# Designing a nanobody against a Knr4/Smi1-like protein

The target is a bacterial Knr4/Smi1-like domain-containing protein.

Target sequence: METITQLLNEIEKSLQQLDHSCLVHLNPGISSQQIQELFEKIPLQPTQDLRALYTWRNGSEDSEGITLGELAFFPGFYLMSLEESIQTYLELRARNGWDKSWFPIFASGGGDFYAMNLTSEGQGQILGFYVFEEEAQVEYWSLKSMLATLKACYEQGIIFRNEQGYLDMDYRKHAEIAHDINPDLKIWLEFLKEI

Starting nanobody, numbered sequentially along the chain: QVQLQESGGGLVEAGGSLRLSCLGSGLNFEYSSMGWFRQAPGKEREFVASINSSGYRKNYADSVKGRFTISRDNAKNTVYLQMSSLKPEDTAVYYCAGLDDDQNVVWGQGTQVTVSS

Co-folded model of the target and the binder:
Amino acid sequence: METITQLLNEIEKSLQQLDHSCLVHLNPGISSQQIQELFEKIPLQPTQDLRALYTWRNGSEDSEGITLGELAFFPGFYLMSLEESIQTYLELRARNGWDKSWFPIFASGGGDFYAMNLTSEGQGQILGFYVFEEEAQVEYWSLKSMLATLKACYEQGIIFRNEQGYLDMDYRKHAEIAHDINPDLKIWLEFLKEI
Amino acid sequence: QVQLQESGGGLVEAGGSLRLSCLGSGLNFEYSSMGWFRQAPGKEREFVASINSSGYRKNYADSVKGRFTISRDNAKNTVYLQMSSLKPEDTAVYYCAGLDDDQNVVWGQGTQVTVSS
Repeated sequence: METITQLLNEIEKSLQQLDHSCLVHLNPGISSQQIQELFEKIPLQPTQDLRALYTWRNGSEDSEGITLGELAFFPGFYLMSLEESIQTYLELRARNGWDKSWFPIFASGGGDFYAMNLTSEGQGQILGFYVFEEEAQVEYWSLKSMLATLKACYEQGIIFRNEQGYLDMDYRKHAEIAHDINPDLKIWLEFLKEI
Repeated sequence: QVQLQESGGGLVEAGGSLRLSCLGSGLNFEYSSMGWFRQAPGKEREFVASINSSGYRKNYADSVKGRFTISRDNAKNTVYLQMSSLKPEDTAVYYCAGLDDDQNVVWGQGTQVTVSS
């Protein structure tokens, strides 16, 4: 069974093989003490999976002169720095449709997020929040299974760089892998039926 | 300064087809989710379809599922709504939706679709 760090290292190899620029823009990992100190600013506690993530790398910032496509960790989304995630959580928790237990990890830059459910009942499930959808849906059972899905998609060439240099993917094949690694999620069952 | 401009509406007979377009400016189109909504006379504006920035994720209202298709061409900063098997109940003003830099919803001016029996 692969660890979060092992999965991230394999995704890093795939990003290097694609010659994708997001690796140049990833901030260095931060210490467990720094992670705890940042989480003290909000009423949520980091899981071990989140600690492993931010110890590996502290995401990227959406900044002038760098396109969001250059930052993308997977199609359409960049890994937020922990500082950005904390600030974004404080802004989102007051908004209609955002649950106070959802901690944003990946951002599109256009209002969409992937977030971890940090309640004990949520067990670290990963939700896709899409601004024009009526409700967020669980898309991966954990950060580990999300990274395993992405790793498999990278290794099989399902995620690739398109003609414009953006990360793109074969969404049907991604859904097949997501369903296999994250069984019994309504979103993938419904997507695959609509072929 | 986000601006959205719909086009392609008109009068069509029941069972017919139309293709709506929405040209966006002033937004980072390839990173933005986009939506189509509609408002019939005397009714609230309702969701029709949405598409994420890559086009990977599409959603439809139950009333249009199987008949309407949302798509996008990021090189042209354009979102489309292909409407087929149109019914008189589809008669409405159709609005394109996006987000500005403050994450407020921005609407286009709307385009009228009228489906006659």

All structures and binding outcomes here are computer predictions, not measurements.

## Design 1: A97->T

A97, in the binder's CDR3 loop, rests against target F132. What happens when threonine takes its place?

Result: The replacement is expected to reduce affinity, so the starting design remains the incumbent. The variant cannot be placed reliably on the target. A branched, partly polar side chain may fit poorly where alanine's methyl group meets the aromatic ring.

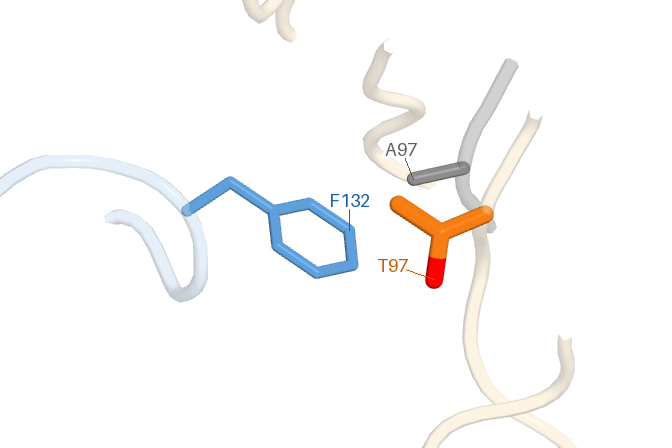
A97->T is shown beside target F132, with the old side chain in gray, the new one in orange and the target in blue. These views use one predicted model apiece and draw its polar contacts as dashes; the text counts only contacts that most of the models share.

## Design 2: E30->Q and Q103->L

Binder E30 in CDR1 grazes target Y166, while Q103 in CDR3 only brushes target R95 and G111. How does the binder fare with glutamine at 30 and leucine at 103?

Result: The pair is expected to enhance affinity, and this design becomes the incumbent. Q30 remains peripheral, but L103 lies against target F113 and hydrogen-bonds through its backbone to target R95. Binder Y56 also gains contact with target F191. Leucine's hydrophobic packing is a plausible cause, although neither replacement is tested alone.

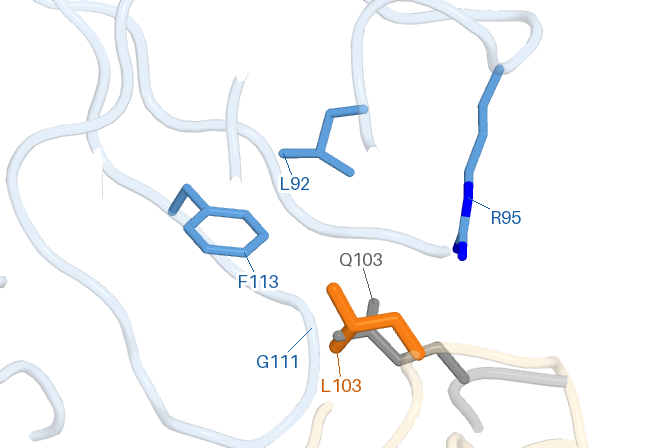
Q103->L is shown among target L92, R95, G111 and F113.

## Design 3: S53->G

Binder S53 in CDR2 has no consistent contact with the target. Does trimming it to glycine matter?

Result: Affinity is expected to rise, and G53 is carried forward. Glycine makes no lasting contact either, so the contacts do not explain the gain. Its backbone freedom might help CDR2 adopt a suitable shape.

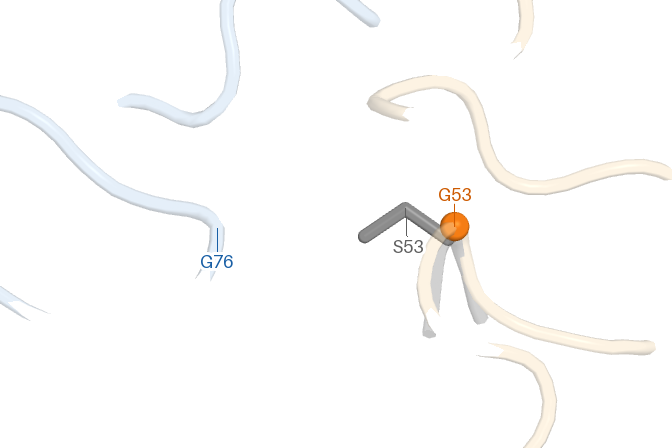
S53->G is shown with target G76.

## Design 4: Y31->F

Binder Y31 in CDR1 lies against target L68 and G69. It hydrogen-bonds to the G69 backbone and, through its own backbone, to target S108. What follows when phenylalanine removes its hydroxyl?

Result: Predicted affinity is essentially unchanged, and the incumbent stays. F31 loses both hydrogen bonds but keeps the packing and adds target G76, while binder L103 reaches target L92. The added packing may offset the lost bonds.

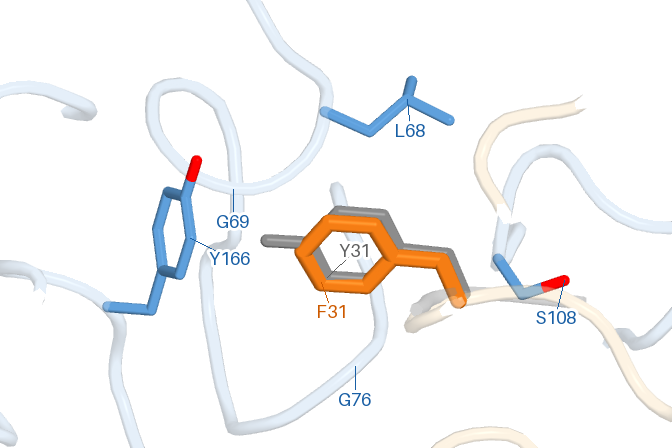
Y31->F is shown with target L68, G69, G76, S108 and Y166.

## Design 5: Y31->F and M34->L

Binder Y31 still contacts target L68, G69 and S108, and its CDR1 neighbor M34 skims target F132. What if phenylalanine at 31 comes with leucine at 34?

Result: Together they are expected to enhance affinity, and both enter the incumbent. F31 sits against target L68, G69 and Y166, while L34 still only skims F132. Binder N28 gains a hydrogen bond to the target L68 backbone, and binder D101 comes near the like-charged target D62. Since Y31->F alone is neutral, M34->L appears to make the difference in this pairing, perhaps by adjusting how CDR1 sits.

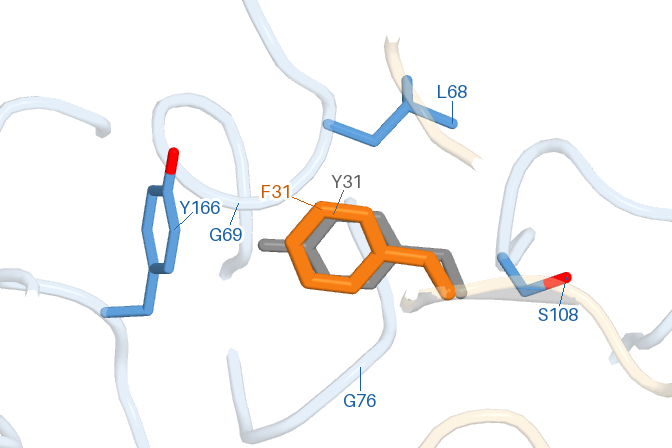
Y31->F is shown among target L68, G69, G76, S108 and Y166.

## Design 6: D102->S

Binder D102 in CDR3 hydrogen-bonds through its backbone to target R95. What is the effect of exchanging its acidic side chain for serine?

Result: Little change in affinity is expected, and D102 is retained. Serine makes the same backbone bond, which suggests that the negative charge contributes little here.

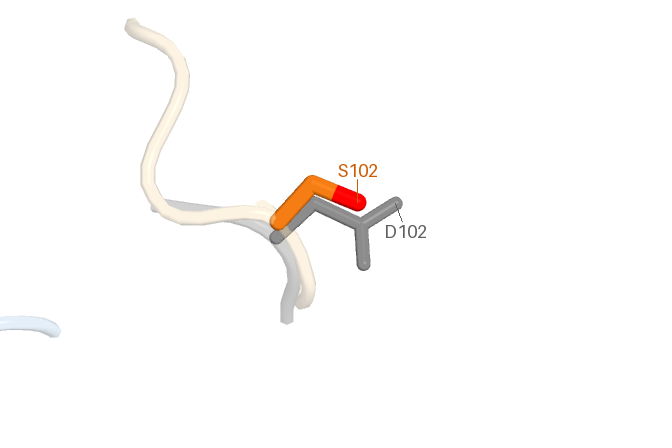
D102->S is shown, with no target residue near enough to be drawn.

## Design 7: N52->I and S54->T

In the binder's CDR2, N52 touches target Y130 and S54 touches target Y171. How do isoleucine at 52 and threonine at 54 compare?

Result: The pair is expected to reduce affinity sharply and is set aside. Both contacts persist, and T54 adds a hydrogen bond to Y171, but binder N28 loses its bond to target L68. These changes hardly explain so large a drop. Two beta-branched side chains may strain the loop, or position 52 may need a polar group.

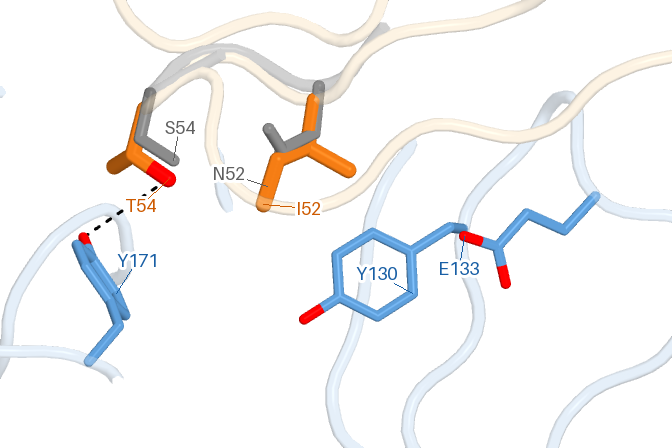
N52->I and S54->T are shown with target Y130, E133 and Y171.

## Design 8: S33->G and D102->Y

Binder S33 in CDR1 hydrogen-bonds to target D112 and touches target F132, while binder D102 has its backbone bond to target R95. What do glycine at 33 and tyrosine at 102 do?

Result: Lower affinity is expected, so the incumbent stands. Both hydrogen bonds disappear, leaving G33 in faint contact with target G110, V131 and F132, and Y102 with R95. Binder N28 loses its bond to target L68 and F31 leaves target Y166, although binder R57 gains packing against target E133. The missing bonds probably matter, but either replacement could be responsible.

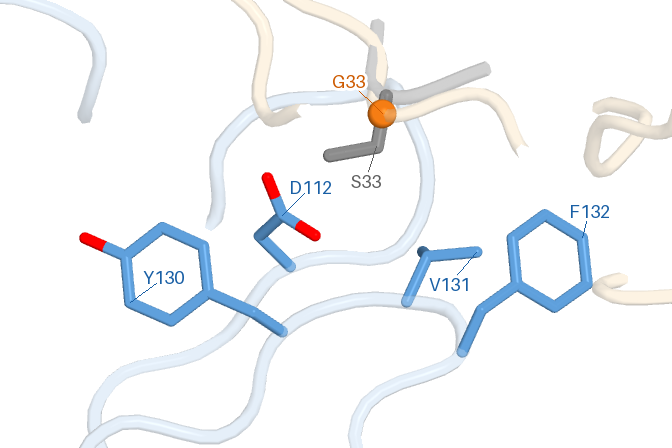
S33->G is shown with target D112, Y130, V131 and F132.

## Design 9: N52->G and Y56->M

Binder N52 meets target Y130, and Y56, also in CDR2, leans on target Y171 and F191. What comes of glycine at 52 with methionine at 56?

Result: A large reduction in affinity is expected, and neither replacement is kept. G52 has no stable target contact, and M56 holds Y171 but loses F191. The bond from binder N28 to target L68 also goes. Thinner packing against the target's aromatic rings is a likely cause, with each replacement's share unknown.

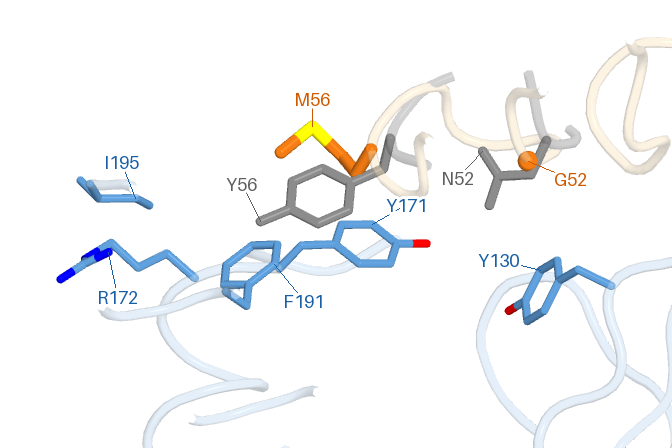
N52->G and Y56->M are shown with target Y130, Y171, R172, F191 and I195.

## Design 10: S50->Y and Y56->M

Binder S50 in CDR2 sits against target F132, and Y56 contacts target Y171 and F191. How does tyrosine at 50 work alongside methionine at 56?

Result: This combination is expected to reduce affinity greatly, leaving the incumbent in place. No dependable bound arrangement emerges, so new contacts cannot be assigned. Tyrosine may crowd F132, and losing the ring at 56 may add to the cost.

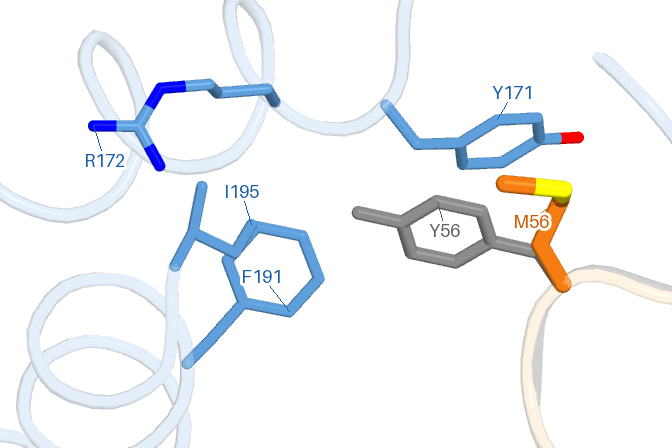
Y56->M is shown near target Y171, R172, F191 and I195, with the variant overlaid on the earlier design's pose.

## Design 11: L99->P and N104->H

In the binder's CDR3, L99 covers target G110, G111 and V131, while N104 lightly touches target R95. What changes with proline at 99 and histidine at 104?

Result: Expected affinity stays about level, and the pair is not adopted. P99 keeps only G110, and H104 remains marginal. Binder L103 gains packing against R95, and binder D101 moves away from the acidic target D62, which may compensate for the lost contact.

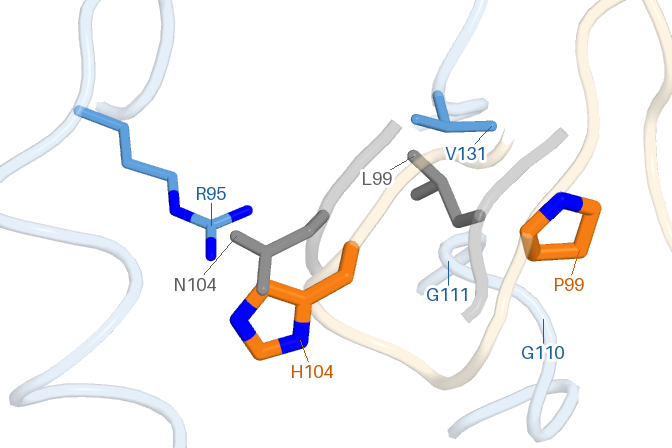
L99->P and N104->H are shown with target R95, G110, G111 and V131.

## Design 12: N28->D

Binder N28 in CDR1 touches target L68 and hydrogen-bonds to its backbone. How does the similarly shaped aspartate behave here?

Result: It is expected to reduce affinity, so N28 stays. D28 still touches L68, but the hydrogen bond is gone. Asparagine's amide can donate a bond to a backbone carbonyl and charged aspartate cannot, which may explain the decline.

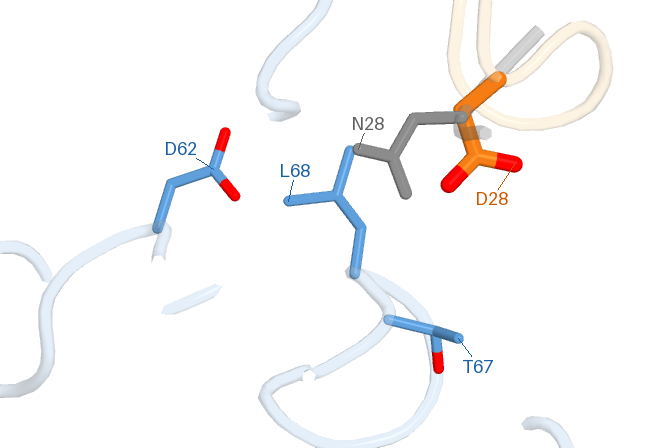
N28->D is shown with target D62, T67 and L68.

## Design 13: R57->E

Binder R57 in CDR2 lies along target Y130 and forms salt bridges with target E133 and E139. What does reversing its charge do?

Result: Predicted affinity falls steeply, and R57 is retained. E57 touches target Y130 and I187 and hydrogen-bonds to target Q137, but both salt bridges vanish and its negative charge sits near E133. Contacts shift elsewhere too, with binder A97 leaving target F132. Trading attraction for repulsion is the likeliest cause.

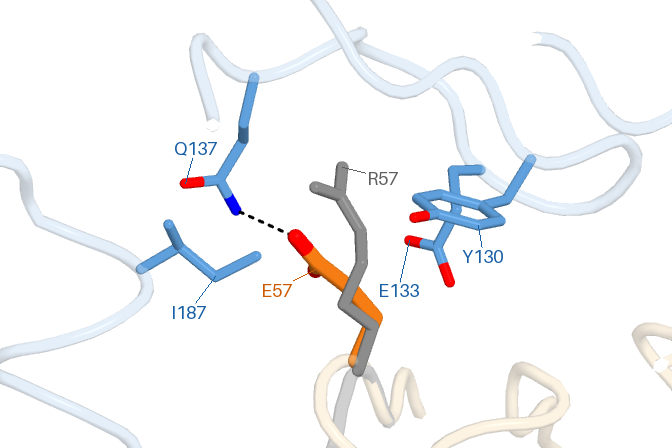
R57->E is shown with target Y130, E133, Q137 and I187, with the old binder overlaid on the new pose.

## Design 14: S50->I and A97->Y

Binder S50 and A97 both border target F132. What happens with the larger isoleucine at 50 and tyrosine at 97?

Result: The replacements are expected to reduce affinity severely and are dropped. The variant has no trustworthy placement on the target. Crowding around F132 would fit the earlier designs that enlarge either position.

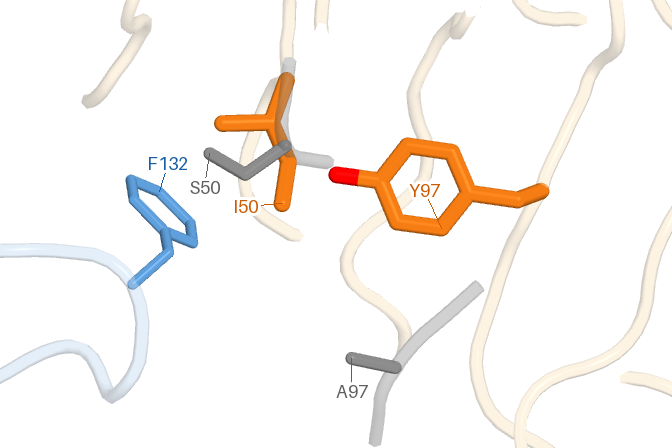
S50->I and A97->Y are shown around target F132.

## Design 15: S50->L

Binder S50 presents a small polar side chain to target F132. How does leucine fare there as the only replacement?

Result: Much lower affinity is expected, and the incumbent holds. L50 contacts both F132 and target E133, so touching more of the target is not enough. Its bulk may disturb the fit of F132 or shield the charged E133 from water.

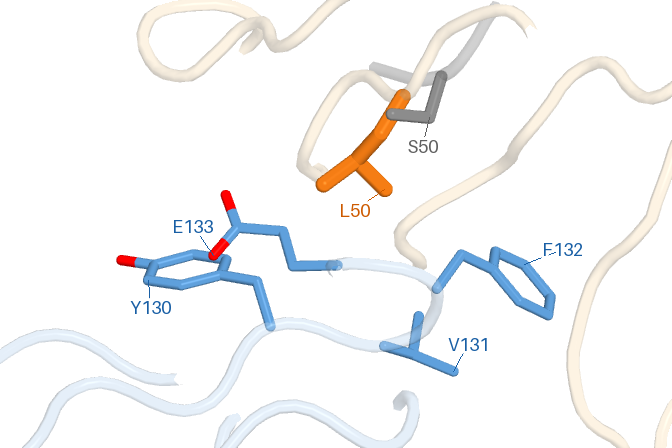
S50->L is shown with target Y130, V131, F132 and E133.

## Design 16: N52->D and L99->V

Binder N52 rests on target Y130, and binder L99 on target G110, G111 and V131. What follows from aspartate at 52 and valine at 99?

Result: The pair is expected to enhance affinity and gives the new incumbent. D52 keeps Y130, while V99 keeps leucine's partners and adds target F132. Binder V105 gains packing on F132, as does binder R57 on target E133, and binder D101 is no longer close to target D62. A snugger fit around F132 and less repulsion may explain the gain, though neither replacement can be credited alone.

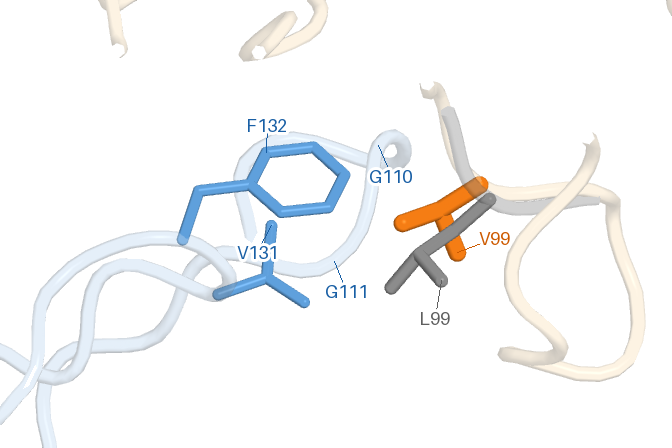
L99->V is shown with target G110, G111, V131 and F132.

## What the target wants from a binder

Design 16 is the best overall, with predicted affinity far above the start. It carries E30->Q, Y31->F, M34->L, N52->D, S53->G, L99->V and Q103->L.

Final sequence: QVQLQESGGGLVEAGGSLRLSCLGSGLNFQFSSLGWFRQAPGKEREFVASIDGSGYRKNYADSVKGRFTISRDNAKNTVYLQMSSLKPEDTAVYYCAGVDDDLNVVWGQGTQVTVSS

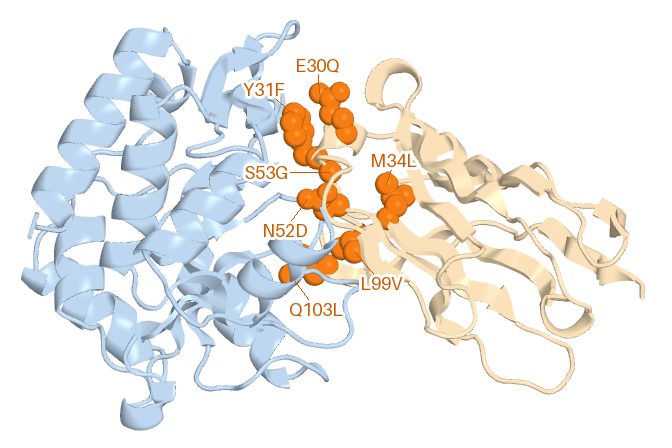
The whole final complex is shown with the target in pale blue, the binder in pale orange and the side chains that differ from the start as orange spheres.

The predictions favor a close-fitting pocket for target F132, lined by binder S33, F37, A97, V99 and V105, with small side chains at 50 and 97. They also favor a positive charge at binder 57, facing target E133 and E139. Hydrogen bonds complete this arrangement, from binder N28, S33 and N59 to the target's L68 backbone, D112 and E133, respectively.

Around that core, the favored design places an aromatic ring at 31 against target L68, G69 and Y166, serine at 54 and tyrosine at 56 against target Y171, and a compact polar residue at 52 against target Y130. Leucine at 103 meets target L92 and F113, while the backbone at 102 and 103 bonds to target R95. Binder G53 and L34 seem to help indirectly. The preferences at 33, 52, 54, 56, 99 and 103 are less certain because they rest on paired replacements.

The predictions argue against added bulk at binder 50 or 97, an acidic side chain at 57, and losing the hydrogen-bond donor at 28.